# Fitting a nanobody to Buchnera TusD

How should a binder cover a greasy surface interrupted by polar groups? Burying hydrocarbon is generally favorable, but stripping water from a charge is costly unless a partner compensates. This site on TusD, a sulfurtransferase complex subunit from Buchnera aphidicola, poses that problem: leucine, isoleucine and phenylalanine lie among glutamine, histidine and lysine.

Target: MKFTIIVSSGIEKQGLISAYLFSYHLLKLKHKLIGVFFYSEGVLNSNSMILKKEKKLDVICKWEFLSNKFHFPLHICSNAGLRKGILSNVDAGILGFQEGNLRNSFQYSGLSEWFALVSKCDRMIHF

Starting nanobody: QVQLVESGGGLVQSGDSLRLSCTASGRTSSIIMMGWYRQAPGKRRELVADILSSGITLYADSVKGRFTISRDNTKDTVYLQMNSLKPEDTAVYYCNAIDEDYLPEYWGKGTQVTVSS

Structure prediction before any mutation:
């Protein structure tokens, strides 16, 4: 079964943890995770400048490990990212900054990537 | 701490149904996922079904369409309705719960399900 996970939950919400645990379990059951798409408040999770307070709150590192191990992309909605101050290195350079604050494991994505995920998955779960 | 108590196991014949129950007690307010695992003799424990606090469910392909996980919306009880049982479903069934901190997993002691041909 092919899954797409949508994350709109911000950095202090239970939904991010629930999405991670669901993703880990579906991969343990040998389902396919074709991508995770962060939008709305969810884009804030890709901010590389967020200070880590406790290990239990560092769910993003666990997401990055899972993405690397099982080879699925971590997408962030580019429009929502830009509106909320998440900059790629390219955009940061245009604006005169030395580097962006988008974590390296995440990639800007638009409607074409969204439609590709929607059209390819059997189940889409929104967190 | 959270304690999990399973019930409803037993010996049945192929094609029969069983309903397992798992009741969580203690500090249950932070549980975000509950589920069922099973372990057949000589095999590794395998995930059967999960239910999130939101009601979202996940099933192993081997049980999809035959088993249904559900939750009492006012209590910390989850159920596994097992229909069209096969000898291959014979195992000890364990209840599992995961805290929102996700480090502690809680396990029940298990309940035996035996399906004869």
């Amino acid at each position: 079964m092919k899954f797409t996970i949508i994350v709109s939950s911000g950095i202090e919400k239970q939904g991010l943890i629930s999405a991670y645990l669901f993703s880990y379990h579906l991969l343990k059951l040998k389902h396919k995770l074709i991508g995770v798409f962060f939008y709305s408040e969810g884009v804030l999770n890709s901010n590389s400048m967020i200070l880590k307070k406790e290990k239990k709150l560092d769910v993003i590192c666990k997401w990055e490990f899972l993405s690397n191990k099982f080879h699925f992309p971590l997408h962030i909605c580019s429009n929502a990212g830009l509106r909320k101050g998440i900059l790629s290195n390219v955009d940061a350079g245009i604006l005169g900054f030395q580097e962006g604050n988008l974590r390296n494991s995440f990639q800007y994505s638009g409607l074409s990537e969204w439609f590709a995920l929607v059209s390819k998955c059997d189940r889409m779960i929104h967190f | 701490q959270v304690q999990l108590v399973e019930s409803g196991g037993g010996l049945v014949q192929s094609g029969d149904s069983l309903r397992l129950s798992c009741t969580a007690s203690g500090r249950t307010s932070s549980i975000i996922m509950m589920g069922w695992y099973r372990q057949a003799p000589g095999k590794r424990r395998e995930l059967v079904a999960d239910i999130l606090s939101s009601g979202i469910t996940l099933y192993a392909d081997s049980v999809k369409g035959r088993f249904t996980i559900s939750r009492d919306n006012t209590k910390d009880t989850v159920y596994l309705q097992m229909n069209s049982l096969k000898p291959e479903d014979t195992a000890v069934y364990y209840c599992n719960a995961i805290d929102e901190d996700y480090l502690p997993e809680y396990w029940g002691k298990g309940t035996q399900v035996t399906v004869s041909s």

All structures and binding effects here are computed, and none is measured. Mutations are in the nanobody, numbered sequentially rather than by an antibody scheme. Each mutant is made from and compared with the baseline, the best design so far.

## 1. Y102N

Problem: What is the predicted impact of Y102N on binding strength?

Solution: Predicted strength falls sharply. In CDR3, Tyr102 rests against target Leu21, Val59 and Lys62, whereas the mutant cannot be placed reliably. Small, polar asparagine probably cannot replace the ring's broad surface.

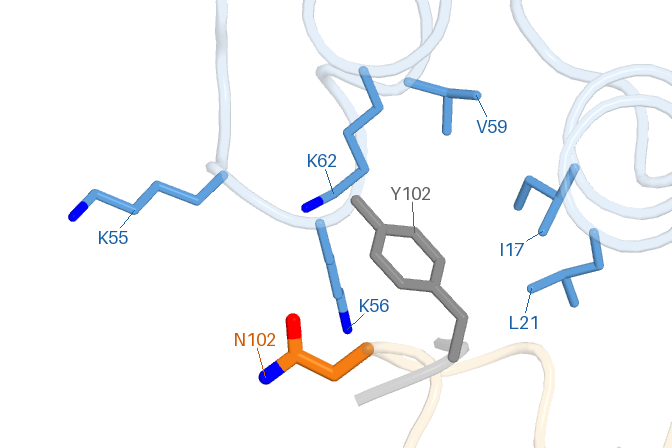
Y102N overlaid on the baseline pose near target Leu21, Val59 and Lys62, with the old side chain gray, the new one orange and target residues blue. Each close-up shows one of several predicted models, with close polar atoms joined by dashes; the text goes by what most predictions agree on, which may be fewer bonds.

## 2. M33T

Problem: Is the M33T mutant predicted to be the better binder?

Solution: No, it is predicted to be far worse. Met33 in CDR1 lies against target Leu21 and His25. The mutant has no dependable pose, perhaps because short, branched threonine lacks methionine's flexible reach.

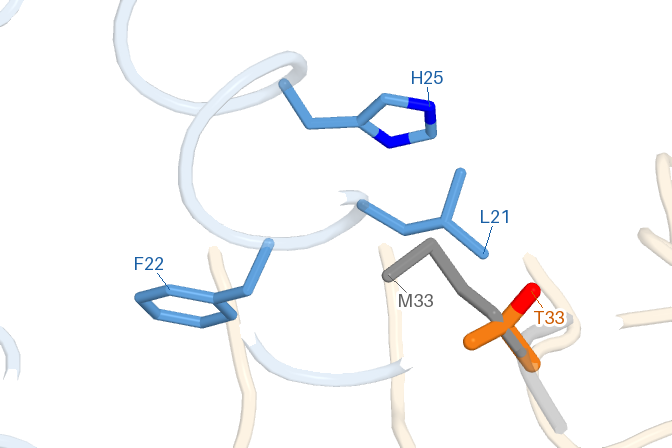
M33T overlaid on the baseline pose, with target Leu21, Phe22 and His25.

## 3. S53R

Problem: Where does S53R stand against the baseline in predicted binding?

Solution: Far behind. Ser53 in CDR2 only grazes target Gln14, yet arginine leaves the binding geometry uncertain. That faint contact explains little, though a long, charged side chain may not fit here.

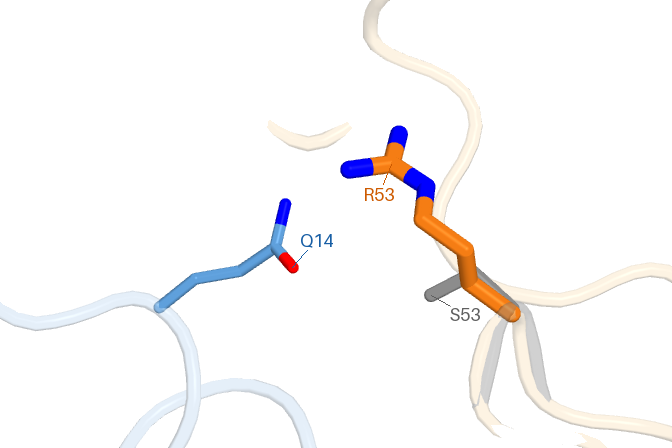
S53R overlaid on the baseline pose beside target Gln14.

## 4. D101W

Problem: Does D101W enhance modelled binding?

Solution: Yes, and it becomes the baseline. Asp101 in CDR3 forms a salt bridge with target Lys56, while tryptophan packs against that lysine. Framework Leu47 also gains contact with target Lys28. A ring along lysine's hydrocarbon stem may be worth more here than the ion pair.

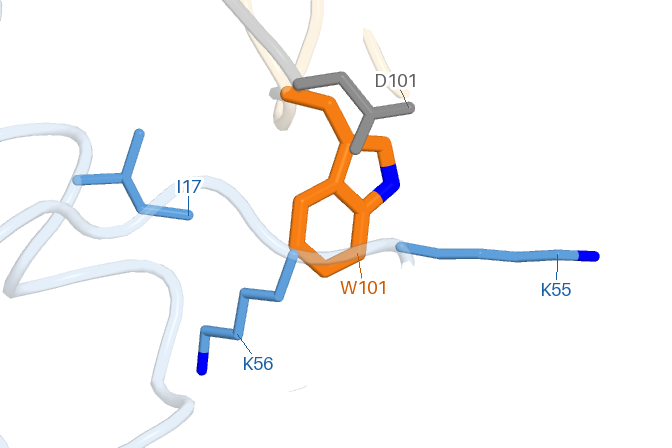
D101W with target Ile17, Lys55 and Lys56.

## 5. I32V

Problem: If I32V is introduced, what happens to predicted binding?

Solution: It decreases. Ile32 in CDR1 touches target Gln14, Ile17 and Leu21; valine, one carbon smaller, keeps only Gln14. New contacts from binder Met33 to target Phe22 and binder Glu100 to target Ile17 apparently do not compensate.

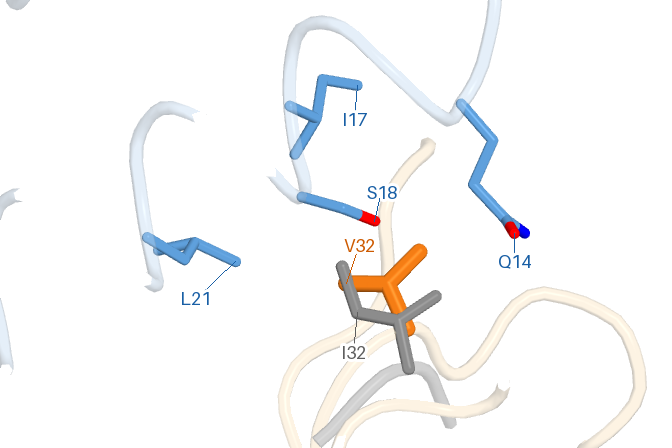
I32V with target Gln14, Ile17, Ser18 and Leu21.

## 6. W101Q

Problem: In which direction is W101Q expected to shift affinity?

Solution: Downward. Tryptophan's packing on target Lys56 disappears, and glutamine finds no lasting partner. Framework Tyr37 also loses a hydrogen bond to target Lys28, so the cost may extend beyond the mutated position.

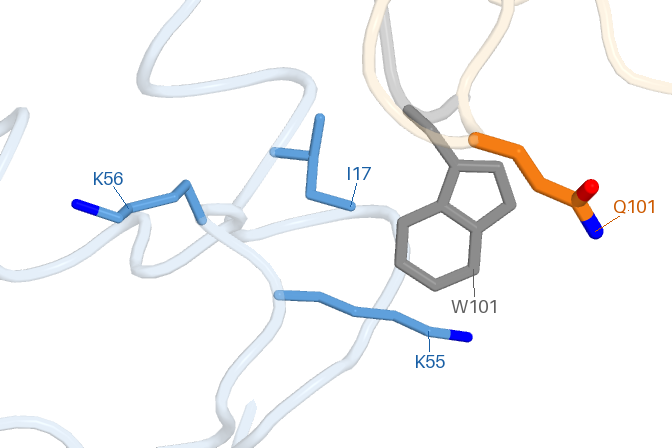
W101Q with target Ile17, Lys55 and Lys56.

## 7. I32P

Problem: How does I32P affect computed binding strength?

Solution: Computed strength drops steeply. Isoleucine's fit against target Gln14, Ile17 and Leu21 gives way to an uncertain pose. Proline has less reach and constrains the backbone, which may distort CDR1.

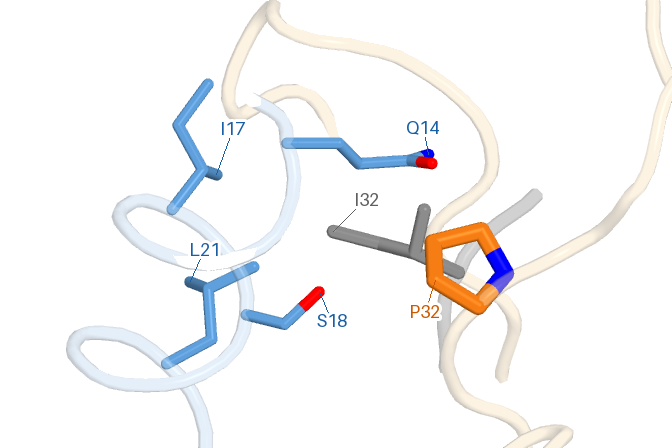
I32P with target Gln14, Ile17, Ser18 and Leu21.

## 8. Y59W and E100I

Problem: Do Y59W and E100I together make a better predicted binder?

Solution: Yes, and both enter the baseline. In CDR2, Trp59 retains tyrosine's backbone hydrogen bond to target His31 and adds packing against target Arg123. In CDR3, Glu100 merely brushes target Gln14 and Ile17, whereas isoleucine settles against both. Added nonpolar contact plausibly helps, but neither mutation can be credited alone.

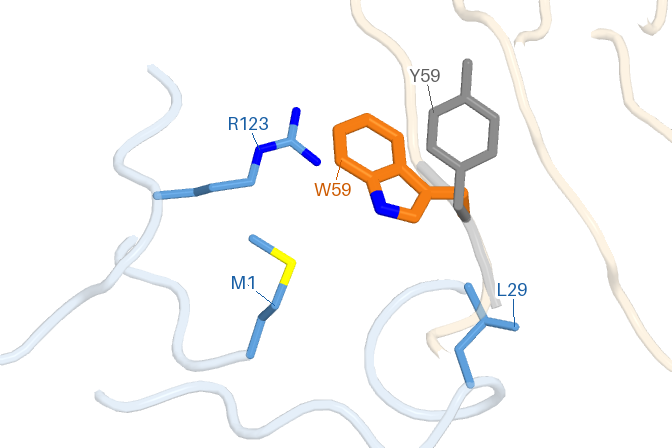
Y59W with target Met1, Leu29 and Arg123.

## 9. S53H and I98F

Problem: Where do S53H and I98F together place predicted binding relative to the baseline?

Solution: Far behind it. Ser53 now hydrogen-bonds to target Gln14, which histidine scarcely reaches. In CDR3, Phe98 keeps isoleucine's contact with target Leu21 and adds His25. However, binder Ile32, Leu47 and Ile56 lose target Ser18, Lys28 and Phe127, respectively. The larger side chains may shift the interface, though their effects cannot be separated.

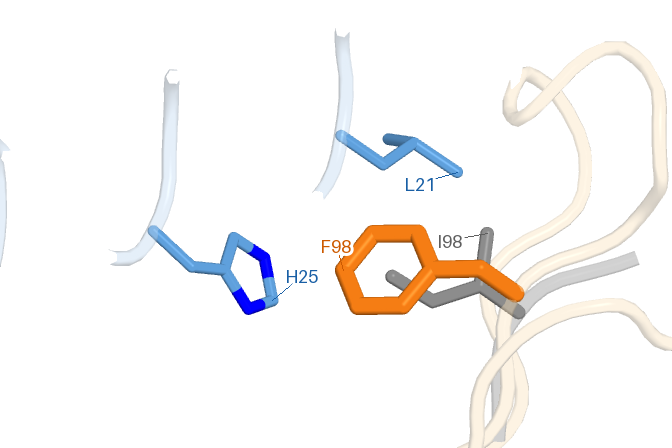
I98F with target Leu21 and His25.

## 10. I56W

Problem: Is predicted binding enhanced by I56W?

Solution: No, it is greatly diminished. Ile56 in CDR2 nestles against target Phe22 and the strand residues Ile125 and Phe127. Tryptophan yields no trustworthy pose, suggesting that it is too bulky for this hydrophobic spot.

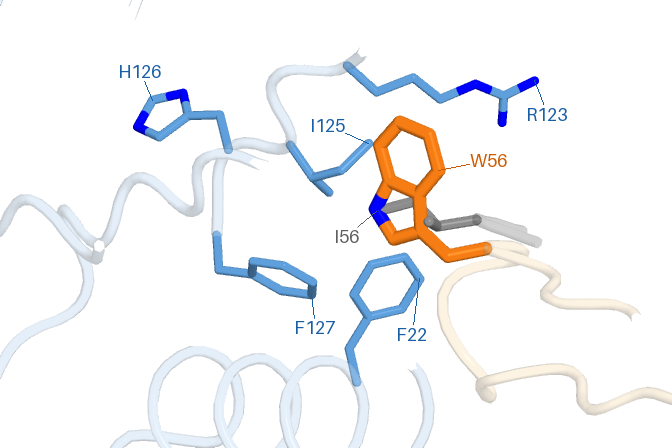
I56W with target Phe22, Arg123, Ile125 and Phe127.

## 11. I32M and T57S

Problem: Suppose I32M and T57S are introduced. What happens to modelled binding?

Solution: It decreases. Ile32 contacts target Ile17 and Ser18 in this baseline; methionine trades Ile17 for Leu21. In CDR2, Ser57 preserves threonine's backbone hydrogen bond to target Arg123, and in CDR3, Leu103 gains target Lys62. Losing Ile17 would echo the valine result, but either mutation could be responsible.

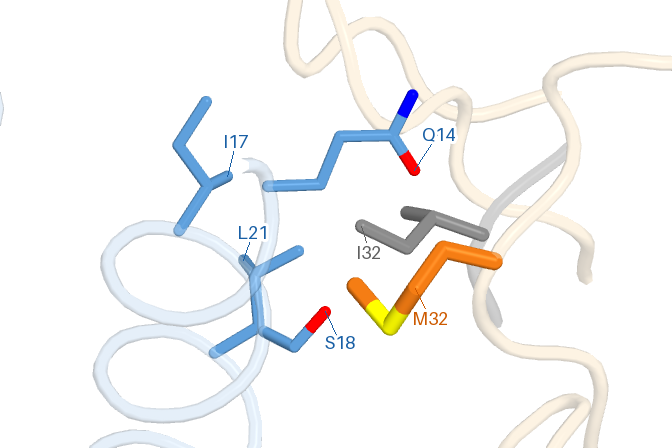
I32M with target Gln14, Ile17, Ser18 and Leu21.

## 12. L58F

Problem: Predict which way L58F moves affinity.

Solution: Sharply downward, in the prediction. Leu58 in CDR2 sits among target Phe3, Phe22, His25, Leu26 and Leu29. The mutant has no well-defined placement, probably because this enclosed space cannot take a larger, rigid ring.

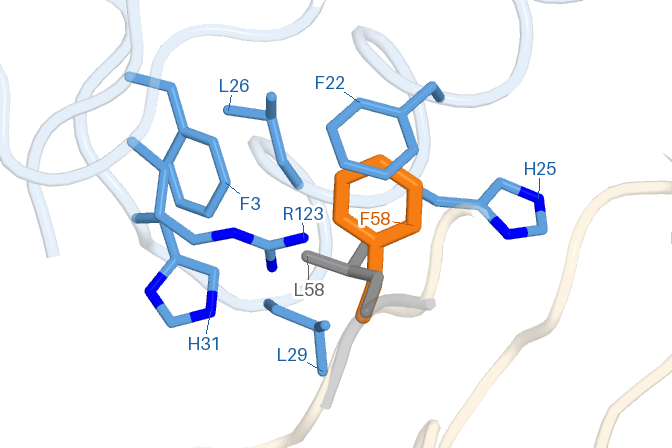
L58F overlaid on the baseline pose among target Phe3, Phe22, His25, Leu26 and Leu29.

## 13. L52P

Problem: Identify the expected impact of L52P on binding strength.

Solution: A large decrease is expected. Leu52 in CDR2 leans on target Phe22 and Phe127, while the mutant's pose is unresolved. Proline may both sacrifice that packing and disturb the backbone.

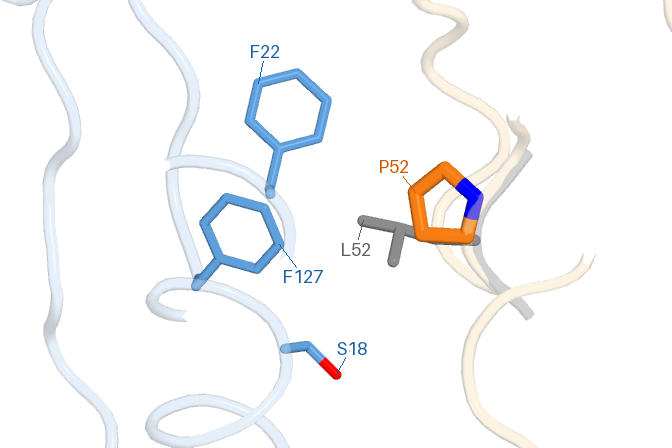
L52P with target Ser18, Phe22 and Phe127.

## 14. D50F

Problem: Is the D50F mutant the better binder by prediction?

Solution: Yes, and it becomes the baseline. Asp50 in CDR2 touches and hydrogen-bonds to target His25; phenylalanine gives up the bond but spans Phe22, His25 and Leu29. Binder Leu58 exchanges target His25 for His31, and binder Thr57 and Trp59 lose their contacts with target Arg123. Replacing a charge with a ring amid hydrophobic neighbors apparently outweighs these losses.

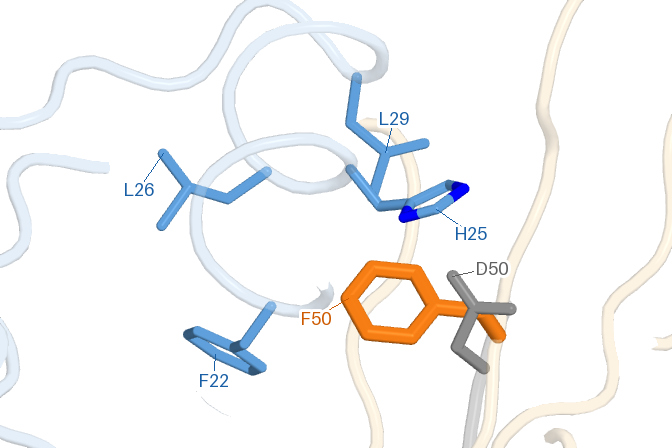
D50F with target Phe22, His25, Leu26 and Leu29.

## 15. W101D

Problem: How does W101D compare with the baseline in computed binding?

Solution: They are about level, so Trp101 stays. Neither tryptophan nor aspartate now holds a steady contact with the target. Tryptophan's earlier advantage therefore seems to depend on the surrounding interface.

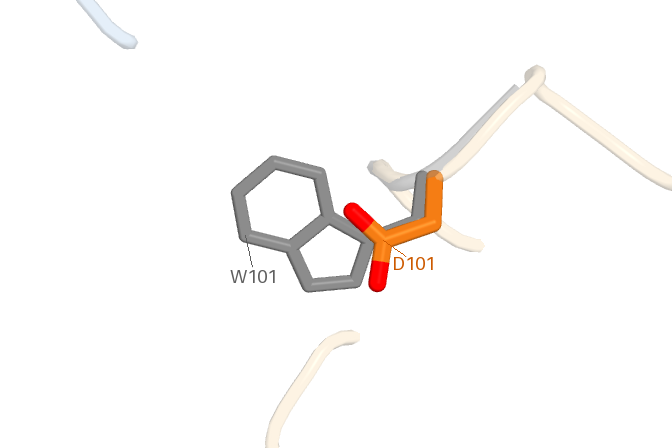
W101D, with no target residue near enough to draw.

## What this target wants

The best design carries D50F, Y59W, E100I and D101W. It is predicted to bind far better than the start, with a confidently modelled interface.

Final nanobody: QVQLVESGGGLVQSGDSLRLSCTASGRTSSIIMMGWYRQAPGKRRELVAFILSSGITLWADSVKGRFTISRDNTKDTVYLQMNSLKPEDTAVYYCNAIDIWYLPEYWGKGTQVTVSS

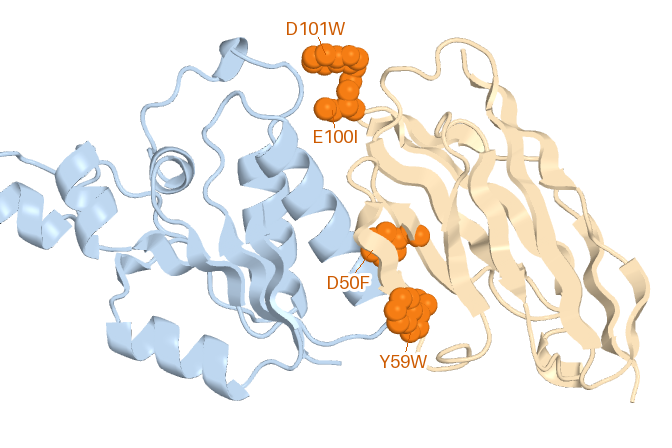
The final complex, with the target pale blue, the binder pale orange and changed side chains as orange spheres.

The predictions favor closely fitted nonpolar side chains. In CDR2, binder Phe50, Leu52, Ile56 and Leu58 surround target Phe22 and extend toward Leu29 and Phe127. Position 50 prefers an aromatic ring to aspartate, while 52, 56 and 58 do best with their original aliphatic residues. Binder Ile32, Met33, Ile98 and Ile100 cover the helix from target Gln14 to His25, and Tyr102, now against target Lys56, is worth keeping aromatic.

Hydrogen bonds complete the interface: binder Ser53 to target Gln14, Tyr37 to Lys28, and the Trp59 backbone to His31. Trp59 and Ile100 are supported only as a pair, and position 101 ultimately accepts tryptophan or aspartate.

The predictions argue against shortening binder residues 32, 33 or 102, placing proline at 32 or 52, and adding bulk at 53, 56 or 58. Hydrophobic surface appears to help only where its shape fits.